# Fitting a minibinder to an Arthrobacter monooxygenase family protein

The surface this binder covers is a patch of helices, loops and a strand edge on an antibiotic biosynthesis monooxygenase family protein from Arthrobacter. The 94-residue binder meets it with two helices. All structures and binding outcomes here are computational estimates, and none has been measured.

Target sequence: MSFISMLEIAVDPAASTLDAIFEHDLPHTAAFPGNESTEVLQDSQDPSRLTVMTRWSTQSDMDAYKAWRQTPEGQTRLREIVTGPAVSRHFGVRNTF

Starting binder: HHFSRNLSPRERRRARRARRARRARRMRRRVRALVARARRQIREARAEGDEEDRRRAIRDATALLRAHIRYYKDDEELRRFALRALRRFLRENS

In silico complex, binder last:
């Protein structure tokens, strides 16, 4: 079953470091085995609200990625741009049309 | 007019082969992209004299390539592709 992760973060949309931090962390996510896509979404009505949306072939693939991010080698720099608590949600794809 | 799209057994076999080929091409692109990114990171780290970032880029790409090799254990062509990519990457950064 395909699996989707959405990590919602608040940022300062004018911060000059946003692109550099995303470029530091997210290409590794996109390269991790089982990743099908990695995208940063911006709320169309609130530019300070971003969502990192990742799609995985299986839940196990996403779990392996998250486990790696919890190691010292896997630490992200996202906390450098986040201005408040992050909200994470996870979804199995229930239906496709 | 979706009923006109029913497939014969031979057409179904061809479709399965095509899907497998598209997946394989996608996986190869991902392996090539991770190596290309690592090469860029190493080049930038060398230009800045940042030995720690250079070693981290090598370590991370090596780990990803090994993870892909394990992930493809049941697909010999993809596994060999990723293994060749790892060997070449290690040679150029040894």
């Amino acid at each position: 079953m395909s699996f989707i992760s959405m990590l919602e973060i608040a940022v300062d949309p004018a911060a000059s470091t946003l692109d550099a931090i995303f470029e530091h962390d997210l290409p590794h996510t996109a390269a991790f085995p089982g990743n099908e896509s990695t995208e940063v979404l911006q709320d169309s009505q609130d530019p300070s609200r971003l969502t990192v949306m990742t799609r995985w072939s299986t839940q196990s693939d996403m779990d392996a990625y998250k486990a790696w991010r919890q190691t010292p080698e896997g630490q992200t720099r996202l906390r450098e741009i986040v201005t408040g608590p992050a909200v994470s949600r996870h979804f199995g794809v229930r239906n496709t049309f | 007019h979706h009923f006109s799209r029913n497939l014969s057994p031979r057409e179904r076999r061809r479709a399965r082969r095509a899907r497998r080929a598209r997946r394989a091409r996608r996986m190869r692109r991902r392996v090539r992209a991770l190596v290309a990114r690592a090469r860029r990171q190493i080049r930038e780290a060398r230009a800045e004299g940042d030995e720690e970032d250079r070693r981290r880029a090598i370590r991370d790409a090596t780990a990803l390539l090994r993870a892909h090799i394990r992930y493809y254990k049941d697909d010999e062509e993809l596994r060999r592709f990723a293994l060749r990519a790892l060997r070449r990457f290690l040679r150029e950064n040894s």

Each candidate edits the parent, meaning the best binder so far. Residues belong to the binder unless marked as the target's.

## Candidate 1: M27R/R37F/L64S

Q: Met27 has no steady contact, Arg37 forms a salt bridge with target Glu23 and touches Pro27, and Leu64 rests on target His28, Ala31 and Phe32. How do these edits affect predicted affinity?

A: It falls sharply, and the parent stays. The binder has no reliable modelled placement. Losing a salt bridge or a hydrophobic anchor could be responsible, but the edits cannot be separated.

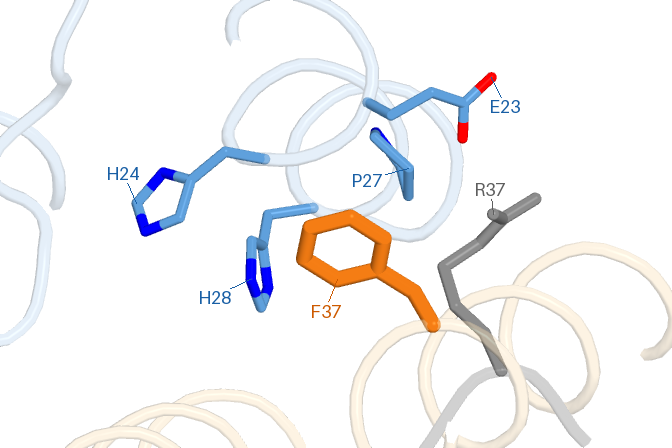
R37F near target Glu23, His24, Pro27 and His28, with the old side chain gray, the new one orange and target residues blue. Here and below, any dashes link polar atoms that lie close in one sampled model; only those that persist from model to model count as bonds in the text.

## Candidate 2: Q41E

Q: Gln41, in the first helix, has no lasting target contact. Which way does Q41E move predicted affinity?

A: Essentially nowhere, so the parent stays. Glu41 also finds no steady partner.

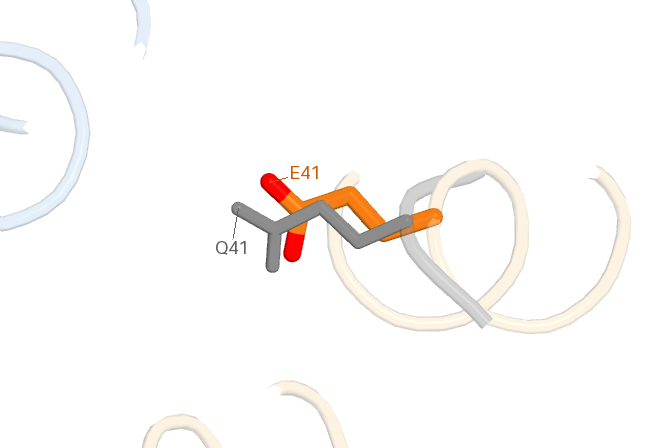
Q41E, with no target residue close enough to draw.

## Candidate 3: R40K/L64I

Q: Arg40 makes no steady contact, while Leu64, in the second helix, lies against target His28, Ala31 and Phe32. Is predicted binding weaker or stronger with R40K/L64I?

A: Stronger, and this becomes the parent. Lys40 stays unengaged, while Ile64 keeps all three partners and adds target Trp68, which Ala63 now touches too. Isoleucine's branching may suit this aromatic patch, though the edits come together.

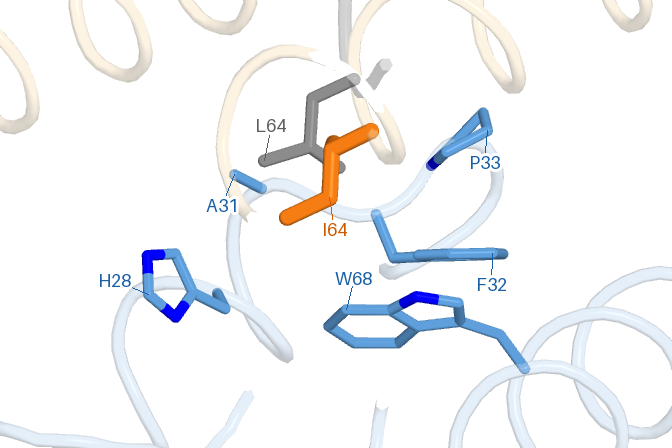
L64I among target His28, Ala31, Phe32, Pro33 and Trp68.

## Candidate 4: H68N

Q: His68 hydrogen-bonds to the backbone of target Ala31 and touches Pro33. How would H68N change the modelled interaction?

A: It would strengthen it, and the edit is kept. Asn68 preserves both contacts, while Arg30 gains packing against target Ala30 and Ala31 and a hydrogen bond to Asn35. The smaller amide may let the first helix settle closer.

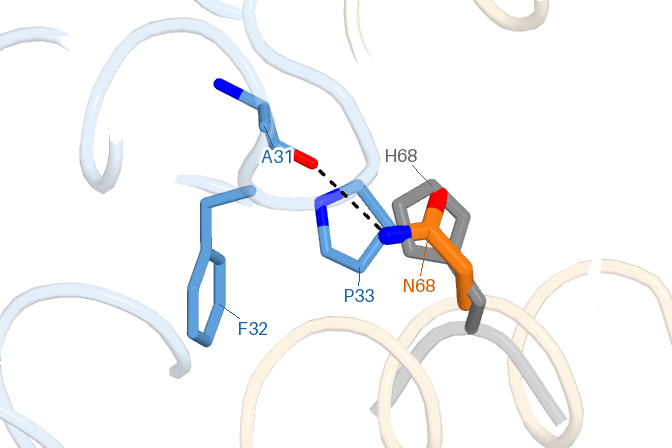
H68N beside target Ala31, Phe32 and Pro33.

## Candidate 5: R26G

Q: Arg26, in the first helix, leans on target Glu36. What does R26G do to predicted affinity?

A: Nothing discernible, and the parent stays. Gly26 loses the contact, and Arg30 trades some of its interactions for packing against target Glu36. Arg26 appears dispensable.

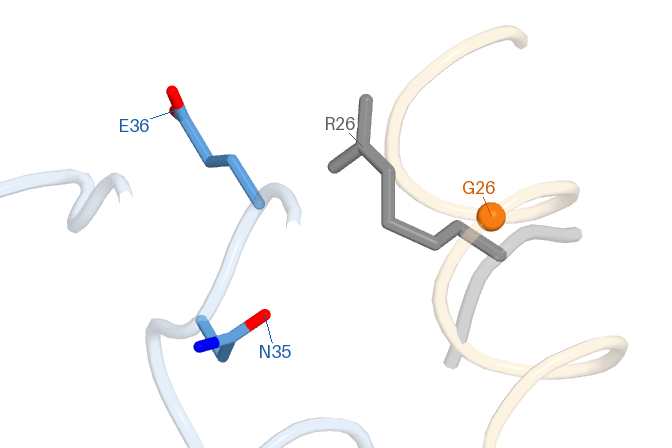
R26G near target Asn35 and Glu36.

## Candidate 6: D60P

Q: Asp60, in the second helix, touches target His28. In which direction does D60P move predicted affinity?

A: Upward, giving a new parent. Pro60 touches both target His28 and Trp68, and Ala63 regains a contact with that tryptophan lost in candidate 4. Proline often disrupts helices, but here its compact nonpolar ring probably suits the aromatic neighbours better than a carboxylate does.

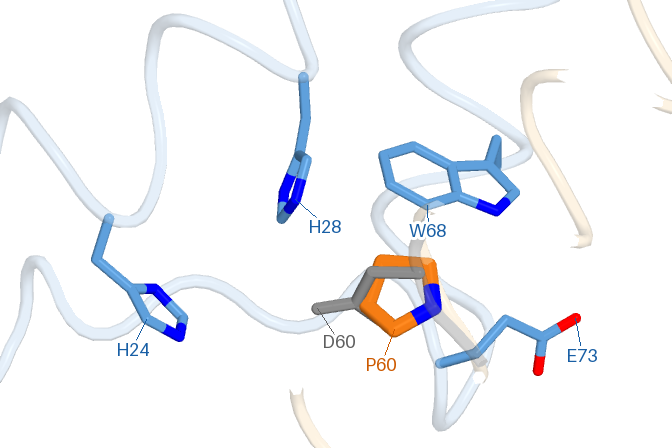
D60P near target His24, His28, Trp68 and Glu73.

## Candidate 7: A63E

Q: Ala63 sits against target Trp68. Is binding predicted to be weaker or stronger with A63E?

A: Neither, so the parent stays. Glu63 hydrogen-bonds to target Trp68 and touches Glu73. The cost of bringing two acids together may offset the new bond.

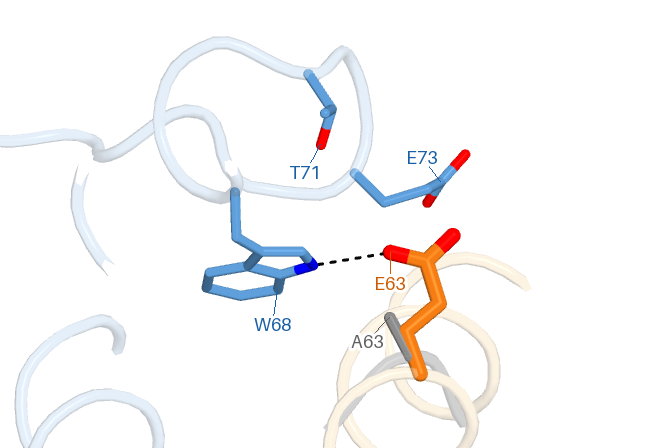
A63E near target Trp68, Thr71 and Glu73.

## Candidate 8: F3Y/I64V

Q: Phe3 lies in a loop without steady contacts, and Ile64 touches target His28, Ala31, Phe32 and Trp68. How would F3Y/I64V change the modelled interaction?

A: It likely wouldn't, and the parent stays. Tyr3 remains unengaged and Val64 keeps all four partners, suggesting that a slightly smaller branched hydrophobe suffices.

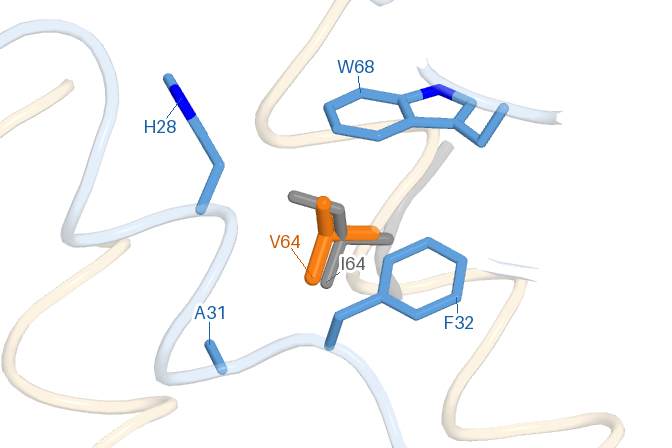
I64V among target His28, Ala31, Phe32 and Trp68.

## Candidate 9: K40R

Q: Lys40 has no steady partner on the target. What effect does restoring arginine have on predicted affinity?

A: None of note, and Lys40 stays. Arg40 is equally unengaged, which points to L64I as the likely source of the gain in candidate 3.

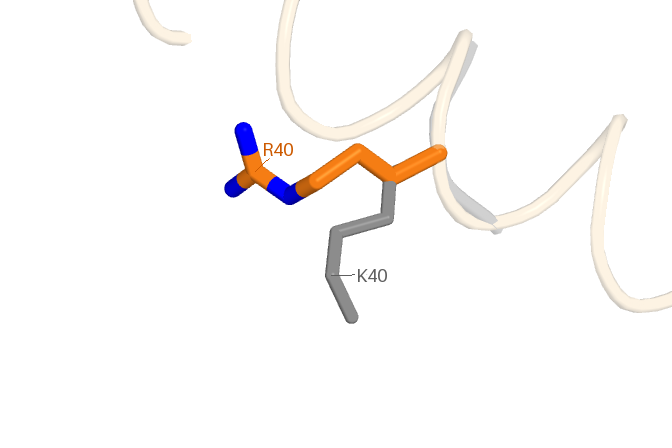
K40R, with no target residue near enough to show.

## Candidate 10: R37T/Q41E/I42V

Q: In the first helix, Arg37 pairs with target Glu23 and touches Pro27, Gln41 grazes target His24, and Ile42 has no steady contact. Where do these edits take predicted affinity?

A: Upward, and all three are carried forward. Thr37 gives up the salt bridge but still touches target Pro27, while Glu41 packs against and hydrogen-bonds to target His24. Val42 stays unengaged. Q41E alone made no difference in an earlier parent, so shortening residue 37 may help it reach the histidine, but no edit can take sole credit.

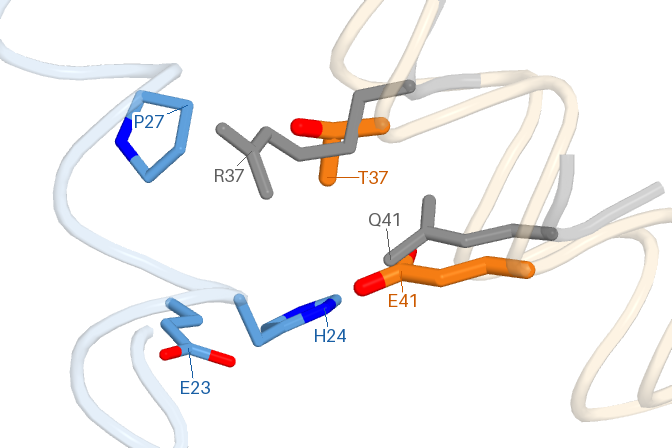
R37T and Q41E near target Glu23, His24 and Pro27.

## Candidate 11: Y71W

Q: Tyr71, in the second helix, lies against target Pro33, Gly34 and Asp61, hydrogen-bonding to the aspartate. Is predicted binding weaker or stronger with Y71W?

A: Much weaker, so the parent stays. Trp71 keeps the same partners and a hydrogen bond, so the contacts don't explain the drop. The larger ring may fit less comfortably.

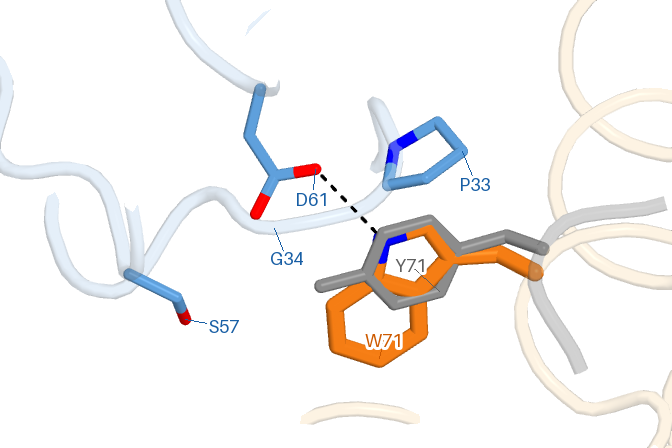
Y71W beside target Pro33, Gly34, Ser57 and Asp61.

## Candidate 12: E41G/A63R/Y71L

Q: Glu41 hydrogen-bonds to target His24, Ala63 touches target Trp68, and Tyr71 spans target Pro33, Gly34 and Asp61. How would these edits change the modelled interaction?

A: They would weaken it greatly, and the parent stays. The binder shifts, and Asn68 leaves target Pro33. Gly41 loses its contact, Arg63 still touches target Trp68, and Leu71 retains only target Pro33. Losing the hydrogen bonds from residues 41 and 71 is a plausible cause, though no edit is isolated.

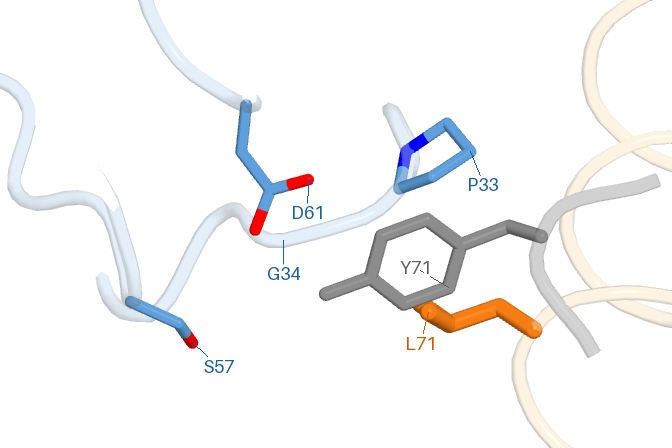
Y71L beside target Pro33, Gly34, Ser57 and Asp61.

## Candidate 13: R59K

Q: Arg59, in the second helix, only brushes target Glu73. How does R59K affect predicted affinity?

A: Not discernibly, and the parent stays. Lys59 offers the same charge and the same marginal contact.

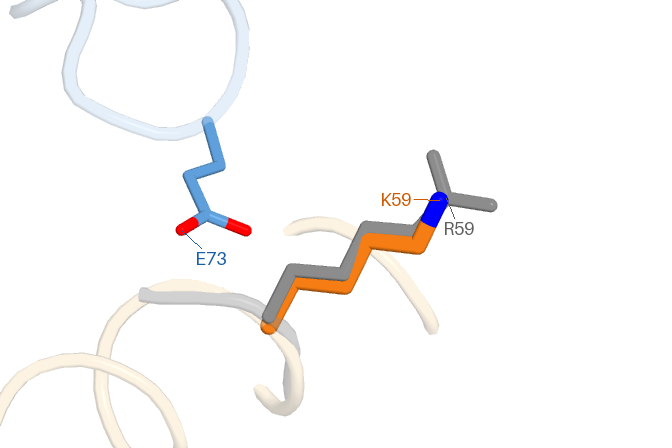
R59K near target Glu73.

## Candidate 14: P60L

Q: Pro60 rests on target His28 and Trp68. Which way does predicted affinity go with P60L?

A: Downward, so Pro60 stays. Leu60 keeps both partners and even reaches target Glu73. Being nonpolar is apparently not enough, and proline's compactness or its effect on the backbone may matter.

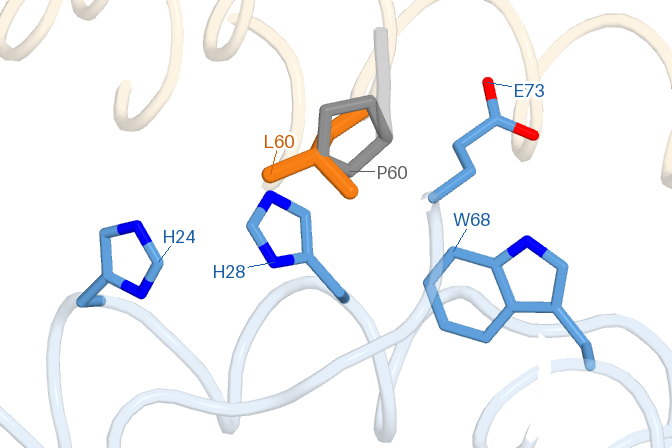
P60L near target His24, His28, Trp68 and Glu73.

## Candidate 15: T37N

Q: Thr37 touches target Pro27. Is the binder expected to bind more weakly or more strongly with T37N?

A: Neither, and the parent stays. Asn37 keeps that contact and adds a hydrogen bond to the backbone of target Glu23, which may merely replace one to water.

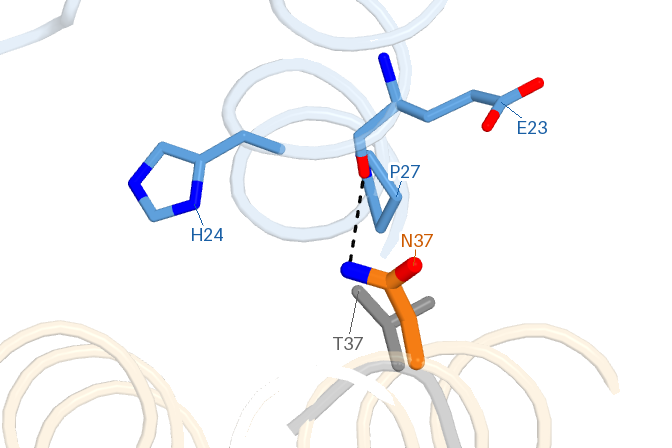
T37N near target Glu23, His24 and Pro27.

## Candidate 16: A63F

Q: Ala63 touches target Trp68. How would A63F change the modelled interaction?

A: Probably not at all, so the parent stays. Phe63 reaches target Phe32 as well. With alanine, glutamate and phenylalanine faring alike, this looks like a tolerant edge position.

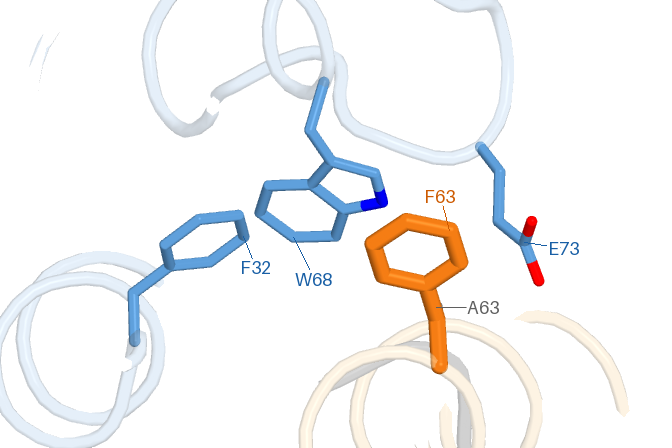
A63F near target Phe32, Trp68 and Glu73.

## Candidate 17: A67L

Q: Ala67, in the second helix, sits against target Pro33. What effect does A67L have on predicted affinity?

A: No clear one, and the parent stays. Leu67 also touches target Phe32, so there seems to be room for bulk but little need of it.

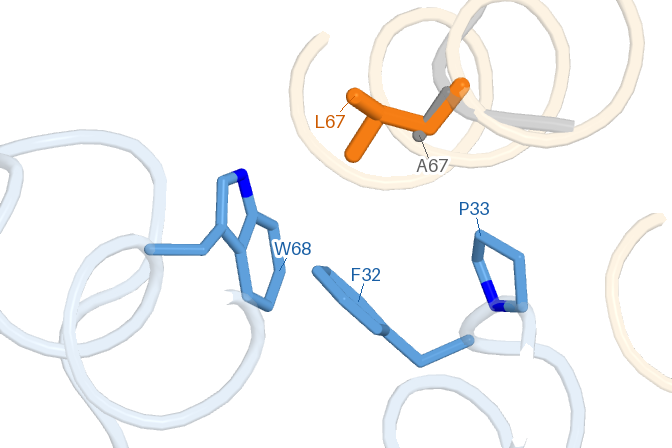
A67L near target Phe32, Pro33 and Trp68.

## Candidate 18: A67Y

Q: Ala67 touches only target Pro33. In which direction does A67Y move predicted affinity?

A: It stays put, and so does the parent. Tyr67 reaches target Phe32, Pro33 and Trp68, but these contacts may be too exposed to add much.

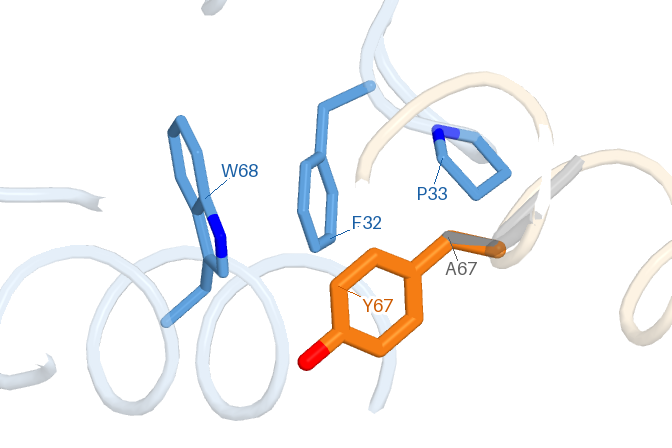
A67Y near target Phe32, Pro33 and Trp68.

## What this target wants

Candidate 10 is the best overall, carrying R37T/R40K/Q41E/I42V/D60P/L64I/H68N. Its interface is confidently modelled, and its predicted binding is far better than the starting binder's.

Final binder: HHFSRNLSPRERRRARRARRARRARRMRRRVRALVATARKEVREARAEGDEEDRRRAIRPATAILRANIRYYKDDEELRRFALRALRRFLRENS

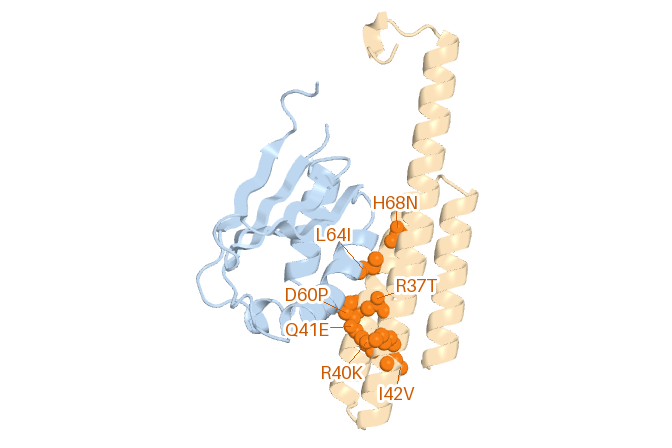
The whole final complex, with the target pale blue, the binder pale orange and side chains that differ from the start as orange spheres.

The predictions favor compact nonpolar residues against target His28, Ala31, Phe32 and Trp68: proline at binder position 60 and isoleucine or valine at 64, with Leu34 alongside. Around this centre they favor Asn68 bonding to the backbone of target Ala31, and Tyr71 spanning target Pro33, Gly34 and Asp61. Arg30, which is never edited, bonds to the backbone of target Ala30, Asn35 and Glu36. At the other end, a short polar residue at 37 accompanies Glu41, which engages target His24.

Binder positions 26, 40, 59, 63 and 67 tolerate the single edits tried, and extra contacts at 63 and 67 bring no predicted gain. The predictions argue against tryptophan at 71, leucine at 60, and combinations that strip a hydrophobic anchor or several hydrogen bonds from the interface.